Antibody variants against a Micromonosporaceae anti-sigma factor antagonist

The target was an anti-sigma factor antagonist from Micromonosporaceae, with this sequence: MTLSITTSTLADGAVEVSPRGEIDVENAYEIREAVATQLSSGSPVRIELNMRHVTFIDSVGISALVAAFQLAGVSGVKLVVTRPSRFAHRQLWVTGLLGLFGNPQPFDEETVTA

The starting binder was an antibody Fv: VH: QVQLVQSGAEVKKPGASVKVSCKASGYTFTHNLMHWVRQAPGQGLEWMGYISIGVGFTKYHQNFKDRVTMTRDTSISTAYMELSRLRSDDTAVYYCARQSGSRSGEAGLDYWGQGTTVTVSS VL: DIVMSQSPSSLSASVGDRVTITCKSSQSLDDYDYDDAFLAWYQQKPGKSPKLLIYWGSYRASGVPDRFSGSGSGTDFTLTISSLQPEDFATYYCQQFGKTITFGQGTKLEIK

The site on the target comprised two largely helical stretches, Ser59 to Gln70 and Arg86 to Leu100, bordered by loop residues including Glu22, Asp24 and Phe56. Binder residues carry H: for the heavy chain or L: for the light chain, and target residues have no prefix. Numbering is sequential along each chain. All structures and effects on binding were computer predictions, and none was measured.

Mutant 1. Swapping H:arginine 103 to tyrosine, in CDR-H3, gave a large predicted loss against the starting design. The arginine had formed a salt bridge with Asp24 and lain against Met1 and Phe56. Tyrosine offers a ring for packing but no positive charge, which may explain the loss, although the mutant could not be placed reliably on the target.

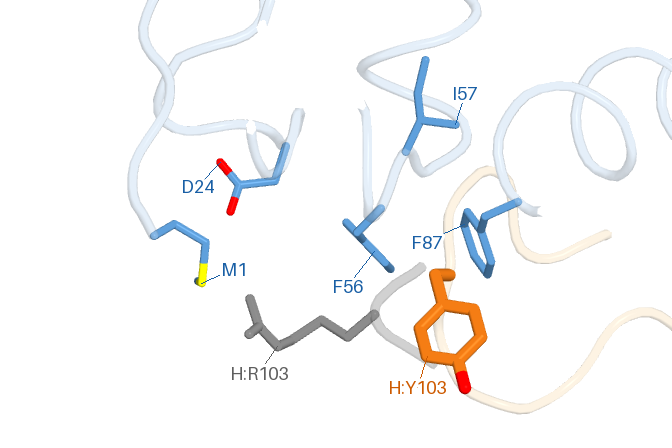
H:arginine 103 to tyrosine is overlaid on the earlier pose, with the old side chain gray, the new one orange and target residues, including Met1, Asp24 and Phe56, blue. Only one of the repeated predictions is pictured each time, with dashes for its possible hydrogen bonds; some don't hold up in repeat predictions, and the text doesn't count them.

Mutant 2. With H:arginine 103 to serine, predicted affinity was much lower than at the start. No dependable binding arrangement emerged. Serine has neither the charge to pair with Asp24 nor, presumably, the length to reach Met1 and Phe56.

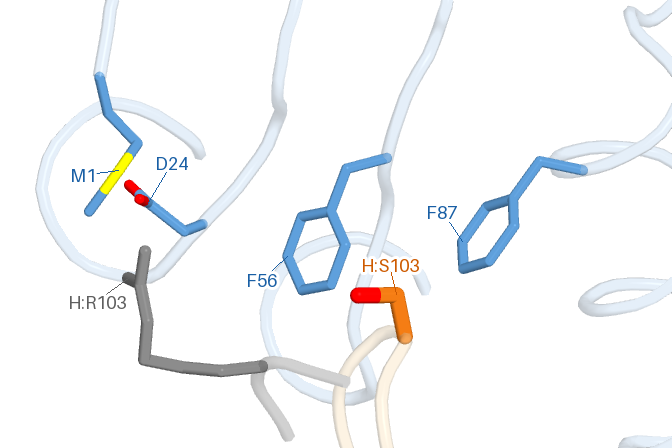
H:arginine 103 to serine is overlaid on the earlier pose beside target Met1, Asp24 and Phe56.

Mutant 3. The pair H:histidine 31 to phenylalanine and L:phenylalanine 97 to valine came out far behind in the prediction. In CDR-H1, H:His31 had touched Val25 and Val60, while L:Phe97 in CDR-L3 had rested on Val94. Their backbones had hydrogen-bonded to Ser59 and Trp93, respectively. Either change of shape could have disturbed these contacts, but the new pose was uncertain and neither swap was tested alone.

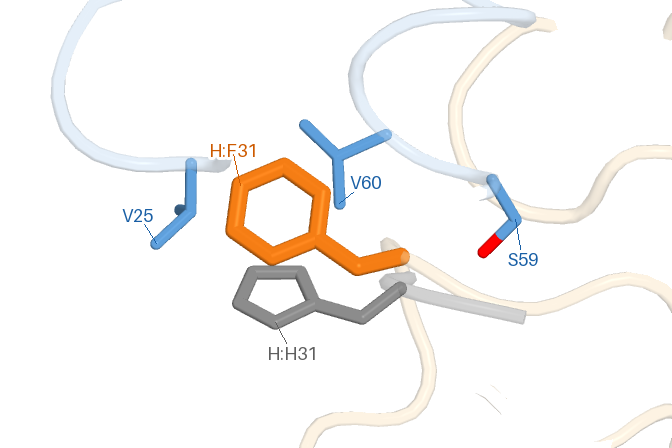
H:histidine 31 to phenylalanine is overlaid on the earlier pose near target Val25, Ser59 and Val60.

Mutant 4. Combining H:arginine 103 to asparagine with L:lysine 99 to glutamine lowered predicted affinity. Asparagine could not replace the salt bridge to Asp24, and L:Lys99 in CDR-L3 had only grazed Gly96. The loss was milder than for tyrosine or serine at H:103, but without a trustworthy pose or separate swaps, the reason remained open.

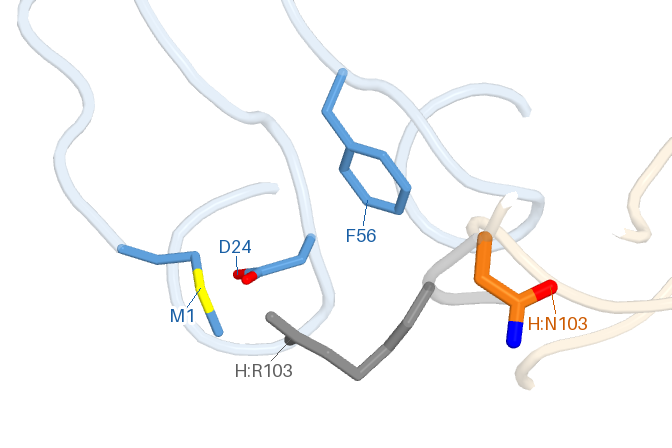
H:arginine 103 to asparagine is overlaid on the earlier pose with target Met1, Asp24 and Phe56.

Mutant 5. Changing L:glycine 98 to serine caused a large predicted loss, leaving the starting design as the current lead. This CDR-L3 glycine had made only glancing contact with Trp93 and Gly96. The mutant's placement was unreliable, but the loop may depend on glycine's small size or backbone freedom.

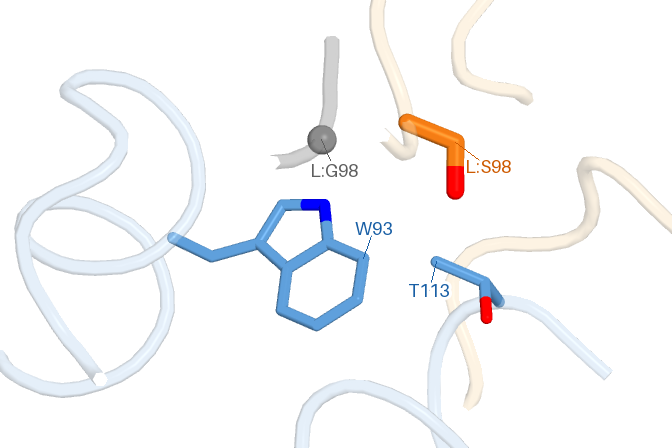
L:glycine 98 to serine is shown with target Trp93 and Thr113.

Mutant 6. Swapping L:lysine 99 to glutamate brought a large predicted gain, and this mutant became the current lead. Where lysine had merely brushed Gly96, glutamate hydrogen-bonded to the backbone of Leu98 and Gly99. These lie at the start of a short helix, where exposed amide groups probably suit a carboxylate much better than an amine. Elsewhere, H:Gln99 gained a hydrogen bond to the Val94 backbone, while a few contacts lapsed, including the salt bridge from L:Asp31 to Arg86.

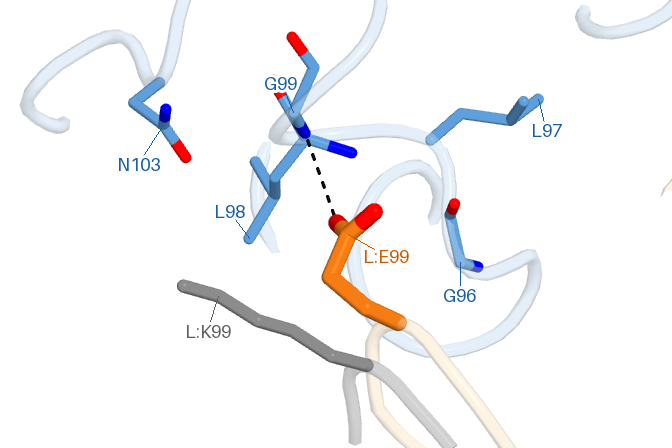
L:lysine 99 to glutamate is shown with target Gly96, Leu97, Leu98 and Gly99.

Mutant 7. Together, H:leucine 33 to phenylalanine and H:glycine 101 to leucine raised predicted affinity, and both were carried forward. In CDR-H1, the phenylalanine kept leucine's contact with Thr95 and also reached Ser59 and Ile62. In CDR-H3, where glycine had made no consistent contact, H:Leu101 lay against Asp58, Ser59 and Thr95, and its backbone hydrogen-bonded to Ser59. The pair probably filled space between the two helical stretches, though their contributions could not be separated.

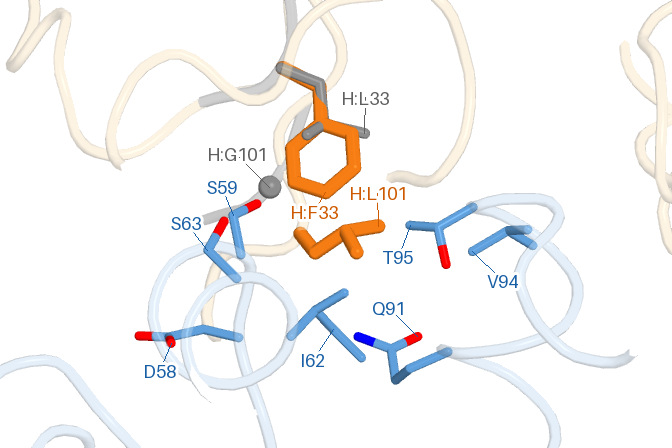
H:glycine 101 to leucine and H:leucine 33 to phenylalanine appear with target Asp58, Ser59, Ile62 and Thr95.

Mutant 8. Tried on the current lead, L:glycine 98 to serine came out behind in the prediction. Serine replaced glycine's faint contacts with hydrogen bonds to Trp93, and L:Tyr32 gained bonds to His89 and the Arg90 backbone. However, H:Gln99 lost its bond to Val94, and CDR-L1 lost packing against Arg86 and Arg90. Accommodating the serine seemed to cost more than the added bonds returned.

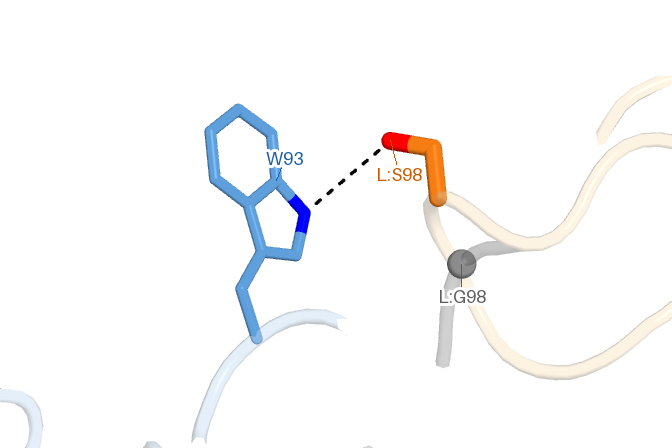
L:glycine 98 to serine appears beside target Trp93, with the earlier binder overlaid on the new pose.

Mutant 9. With H:phenylalanine 33 to arginine and L:tyrosine 32 to glycine, predicted affinity fell sharply. Arginine retained Thr95 but gave up Ser59 and Ile62, and H:Leu101 lost contact with Asp58. In CDR-L1, glycine surrendered the tyrosine's packing against Pro106 and scarcely reached Arg86. A charge in a snug packing site and the removal of the tyrosine ring were both plausible causes.

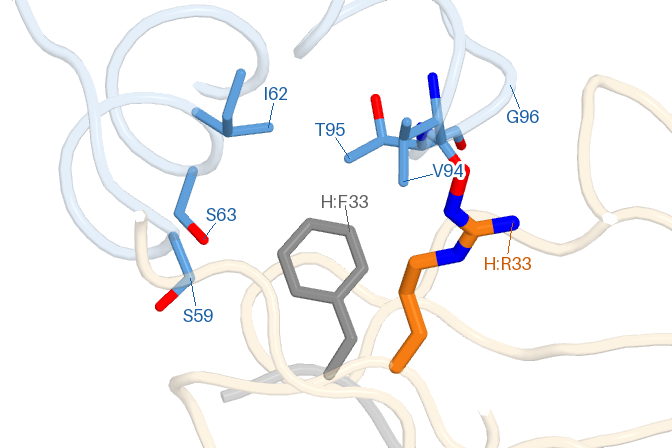
H:phenylalanine 33 to arginine is shown with target Ser59, Ile62 and Thr95.

Mutant 10. Changing H:leucine 101 to tyrosine produced a predicted loss. The leucine's contacts with Asp58, Ser59 and Thr95 disappeared, along with its backbone hydrogen bond, and tyrosine found no stable partner. Its long, rigid ring was probably a poor fit for the space leucine had occupied.

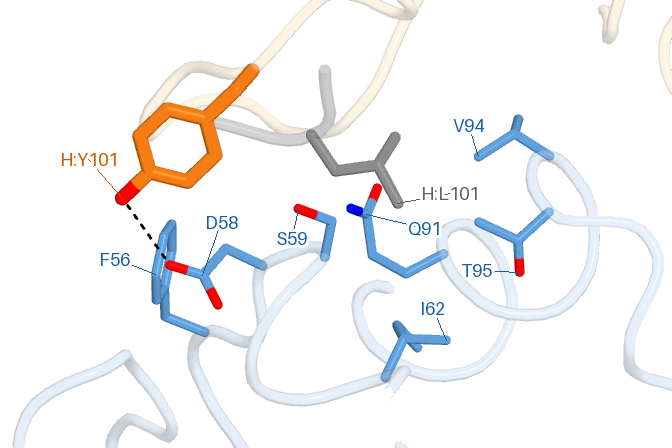
H:leucine 101 to tyrosine is shown with target Asp58, Ser59, Val94 and Thr95.

Mutant 11. Swapping L:phenylalanine 38 to leucine left predicted affinity essentially unchanged, and the current lead kept phenylalanine. At this CDR-L1 position, leucine preserved packing against Trp93 and Val94 but no longer met Arg90. A smaller hydrophobic side chain was apparently enough to cover this patch.

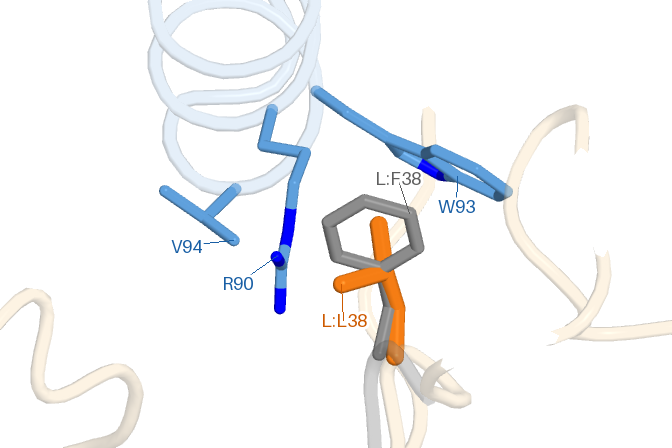
L:phenylalanine 38 to leucine appears with target Arg90, Trp93 and Val94.

Mutant 12. The CDR-H2 swap H:phenylalanine 57 to aspartate finished far behind in the prediction. The ring had covered Val66 and Leu97, whereas aspartate hardly reached Val66. A short, charged group likely left this hydrophobic patch poorly covered. The backbone bond from H:Leu101 to Ser59 and the salt bridge from L:Asp33 to Arg86 also vanished.

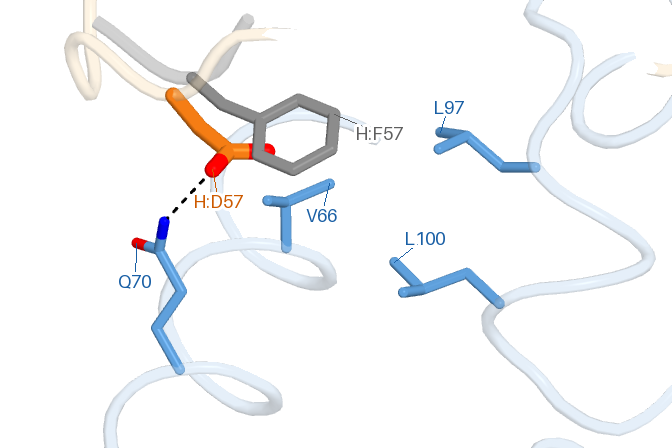
H:phenylalanine 57 to aspartate is shown with target Val66, Gln70, Leu97 and Leu100.

Mutant 13. Pairing H:phenylalanine 57 to isoleucine with L:glycine 98 to alanine gave much lower predicted affinity. The complex was too uncertain for its contacts to be read. Isoleucine may have lacked the ring's reach across Val66 and Leu97, or alanine may have strained CDR-L3 near Trp93, consistent with both losses for serine at that position.

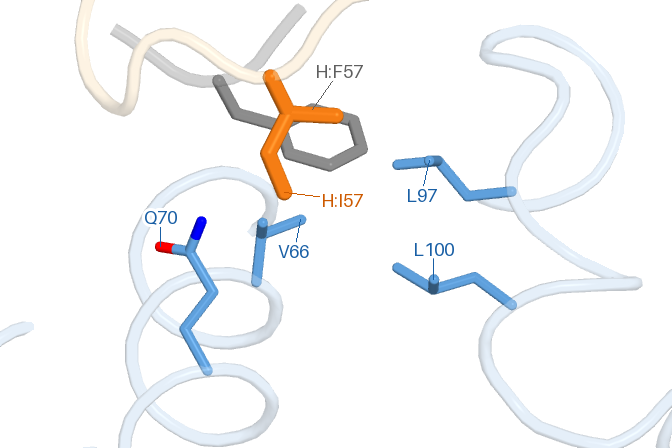
H:phenylalanine 57 to isoleucine appears with target Val66, Gln70, Leu97 and Leu100.

Mutant 14. The swap L:aspartate 31 to lysine came out about level in the prediction and was not kept. In the current lead, this CDR-L1 aspartate had again paired with Arg86, whereas lysine settled against Trp93. L:Asp33 also lost Arg86, but L:Tyr32 gained contact with Trp93 and L:Tyr34 with His89. The loop appeared able to trade salt bridges for other contacts at little net cost.

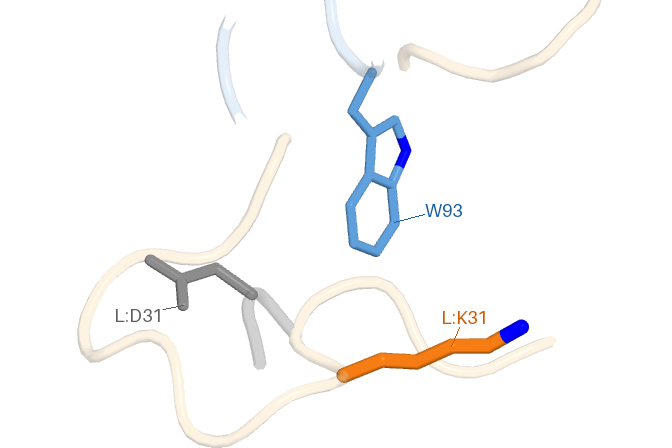
L:aspartate 31 to lysine appears beside target Trp93, with the earlier binder overlaid on the new pose.

Mutant 15. With H:serine 52 to leucine, predicted affinity was higher, and the mutant became the current lead. This CDR-H2 position exchanged a hydrogen bond to Ser63 for packing against Ser63 and Val66. H:Phe57 additionally reached Leu100 and H:Arg103 regained Met1, although H:His31 lost Val25 and H:Phe33 lost Ser59 and Ile62. Broader hydrophobic coverage around Val66 probably outweighed those losses.

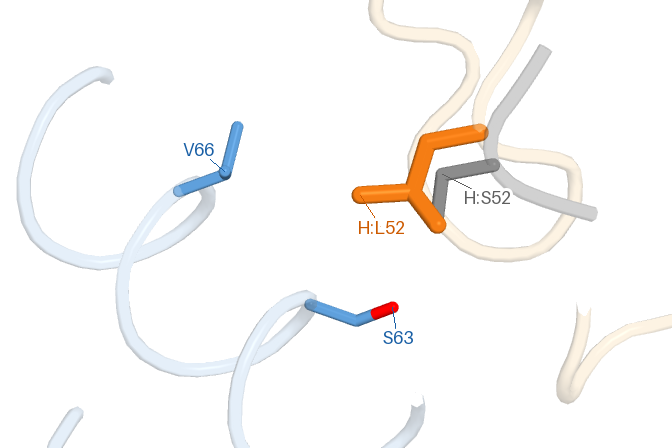
H:serine 52 to leucine is shown with target Ser63 and Val66.

Mutant 16. Combining H:arginine 103 to histidine with L:phenylalanine 38 to aspartate gave a predicted loss. Histidine kept Phe56 but lost Met1 and the arginine's salt bridge, which in the current lead went to Glu22. Aspartate touched Trp93 and Val94 where phenylalanine had touched Arg90 and Trp93, and H:Leu101 lost contact with Val94. The missing positive charge, the carboxylate against a hydrophobic patch, or both could have been responsible.

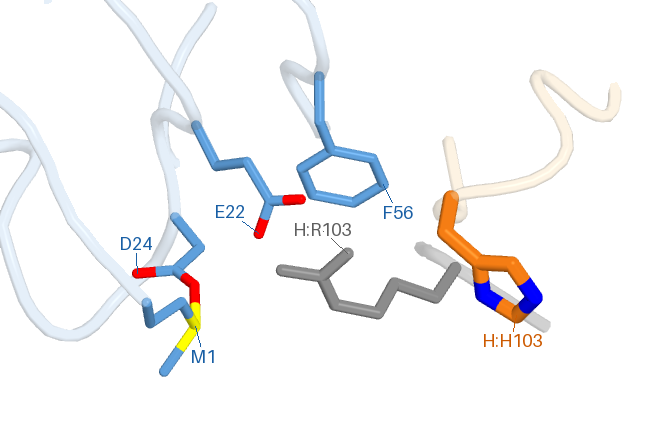
H:arginine 103 to histidine is shown with target Met1, Glu22, Asp24 and Phe56.

The best design overall was mutant 15, far ahead of the start in the prediction. It carried L:lysine 99 to glutamate, H:leucine 33 to phenylalanine, H:glycine 101 to leucine and H:serine 52 to leucine, and its interface was modelled with confidence.

Its sequence was: VH: QVQLVQSGAEVKKPGASVKVSCKASGYTFTHNFMHWVRQAPGQGLEWMGYILIGVGFTKYHQNFKDRVTMTRDTSISTAYMELSRLRSDDTAVYYCARQSLSRSGEAGLDYWGQGTTVTVSS VL: DIVMSQSPSSLSASVGDRVTITCKSSQSLDDYDYDDAFLAWYQQKPGKSPKLLIYWGSYRASGVPDRFSGSGSGTDFTLTISSLQPEDFATYYCQQFGETITFGQGTKLEIK

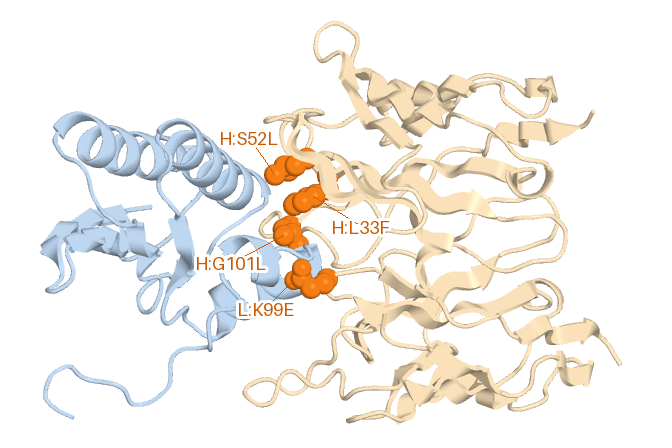
The whole final complex shows the target in pale blue and the binder in pale orange, with side chains that differ from the start as orange spheres.

Against this target, the predictions favored a hydrophobic center flanked by well-placed charges. H:Leu52 and H:Phe57 covered the patch formed by Ser63, Val66, Leu97 and Leu100, while H:Phe33 and H:Leu101, favored as a pair, packed around Thr95. Either phenylalanine or leucine served at L:38 beside Trp93. The preferred charges were glutamate at L:99, facing the backbone of Leu98 and Gly99, and arginine at H:103, lying across Phe56 toward Glu22 or Asp24. Aspartates in CDR-L1 paired with Arg86 and Arg90, although L:31 tolerated a charge reversal.

The predictions argued against replacing H:Arg103, adding a side chain at L:Gly98, putting aspartate at H:57 or enlarging H:Leu101 to tyrosine. Extra hydrogen bonds alone were an unreliable guide: serine at L:98 added them and lowered predicted affinity, while leucine at H:52 gave one up for packing and raised it.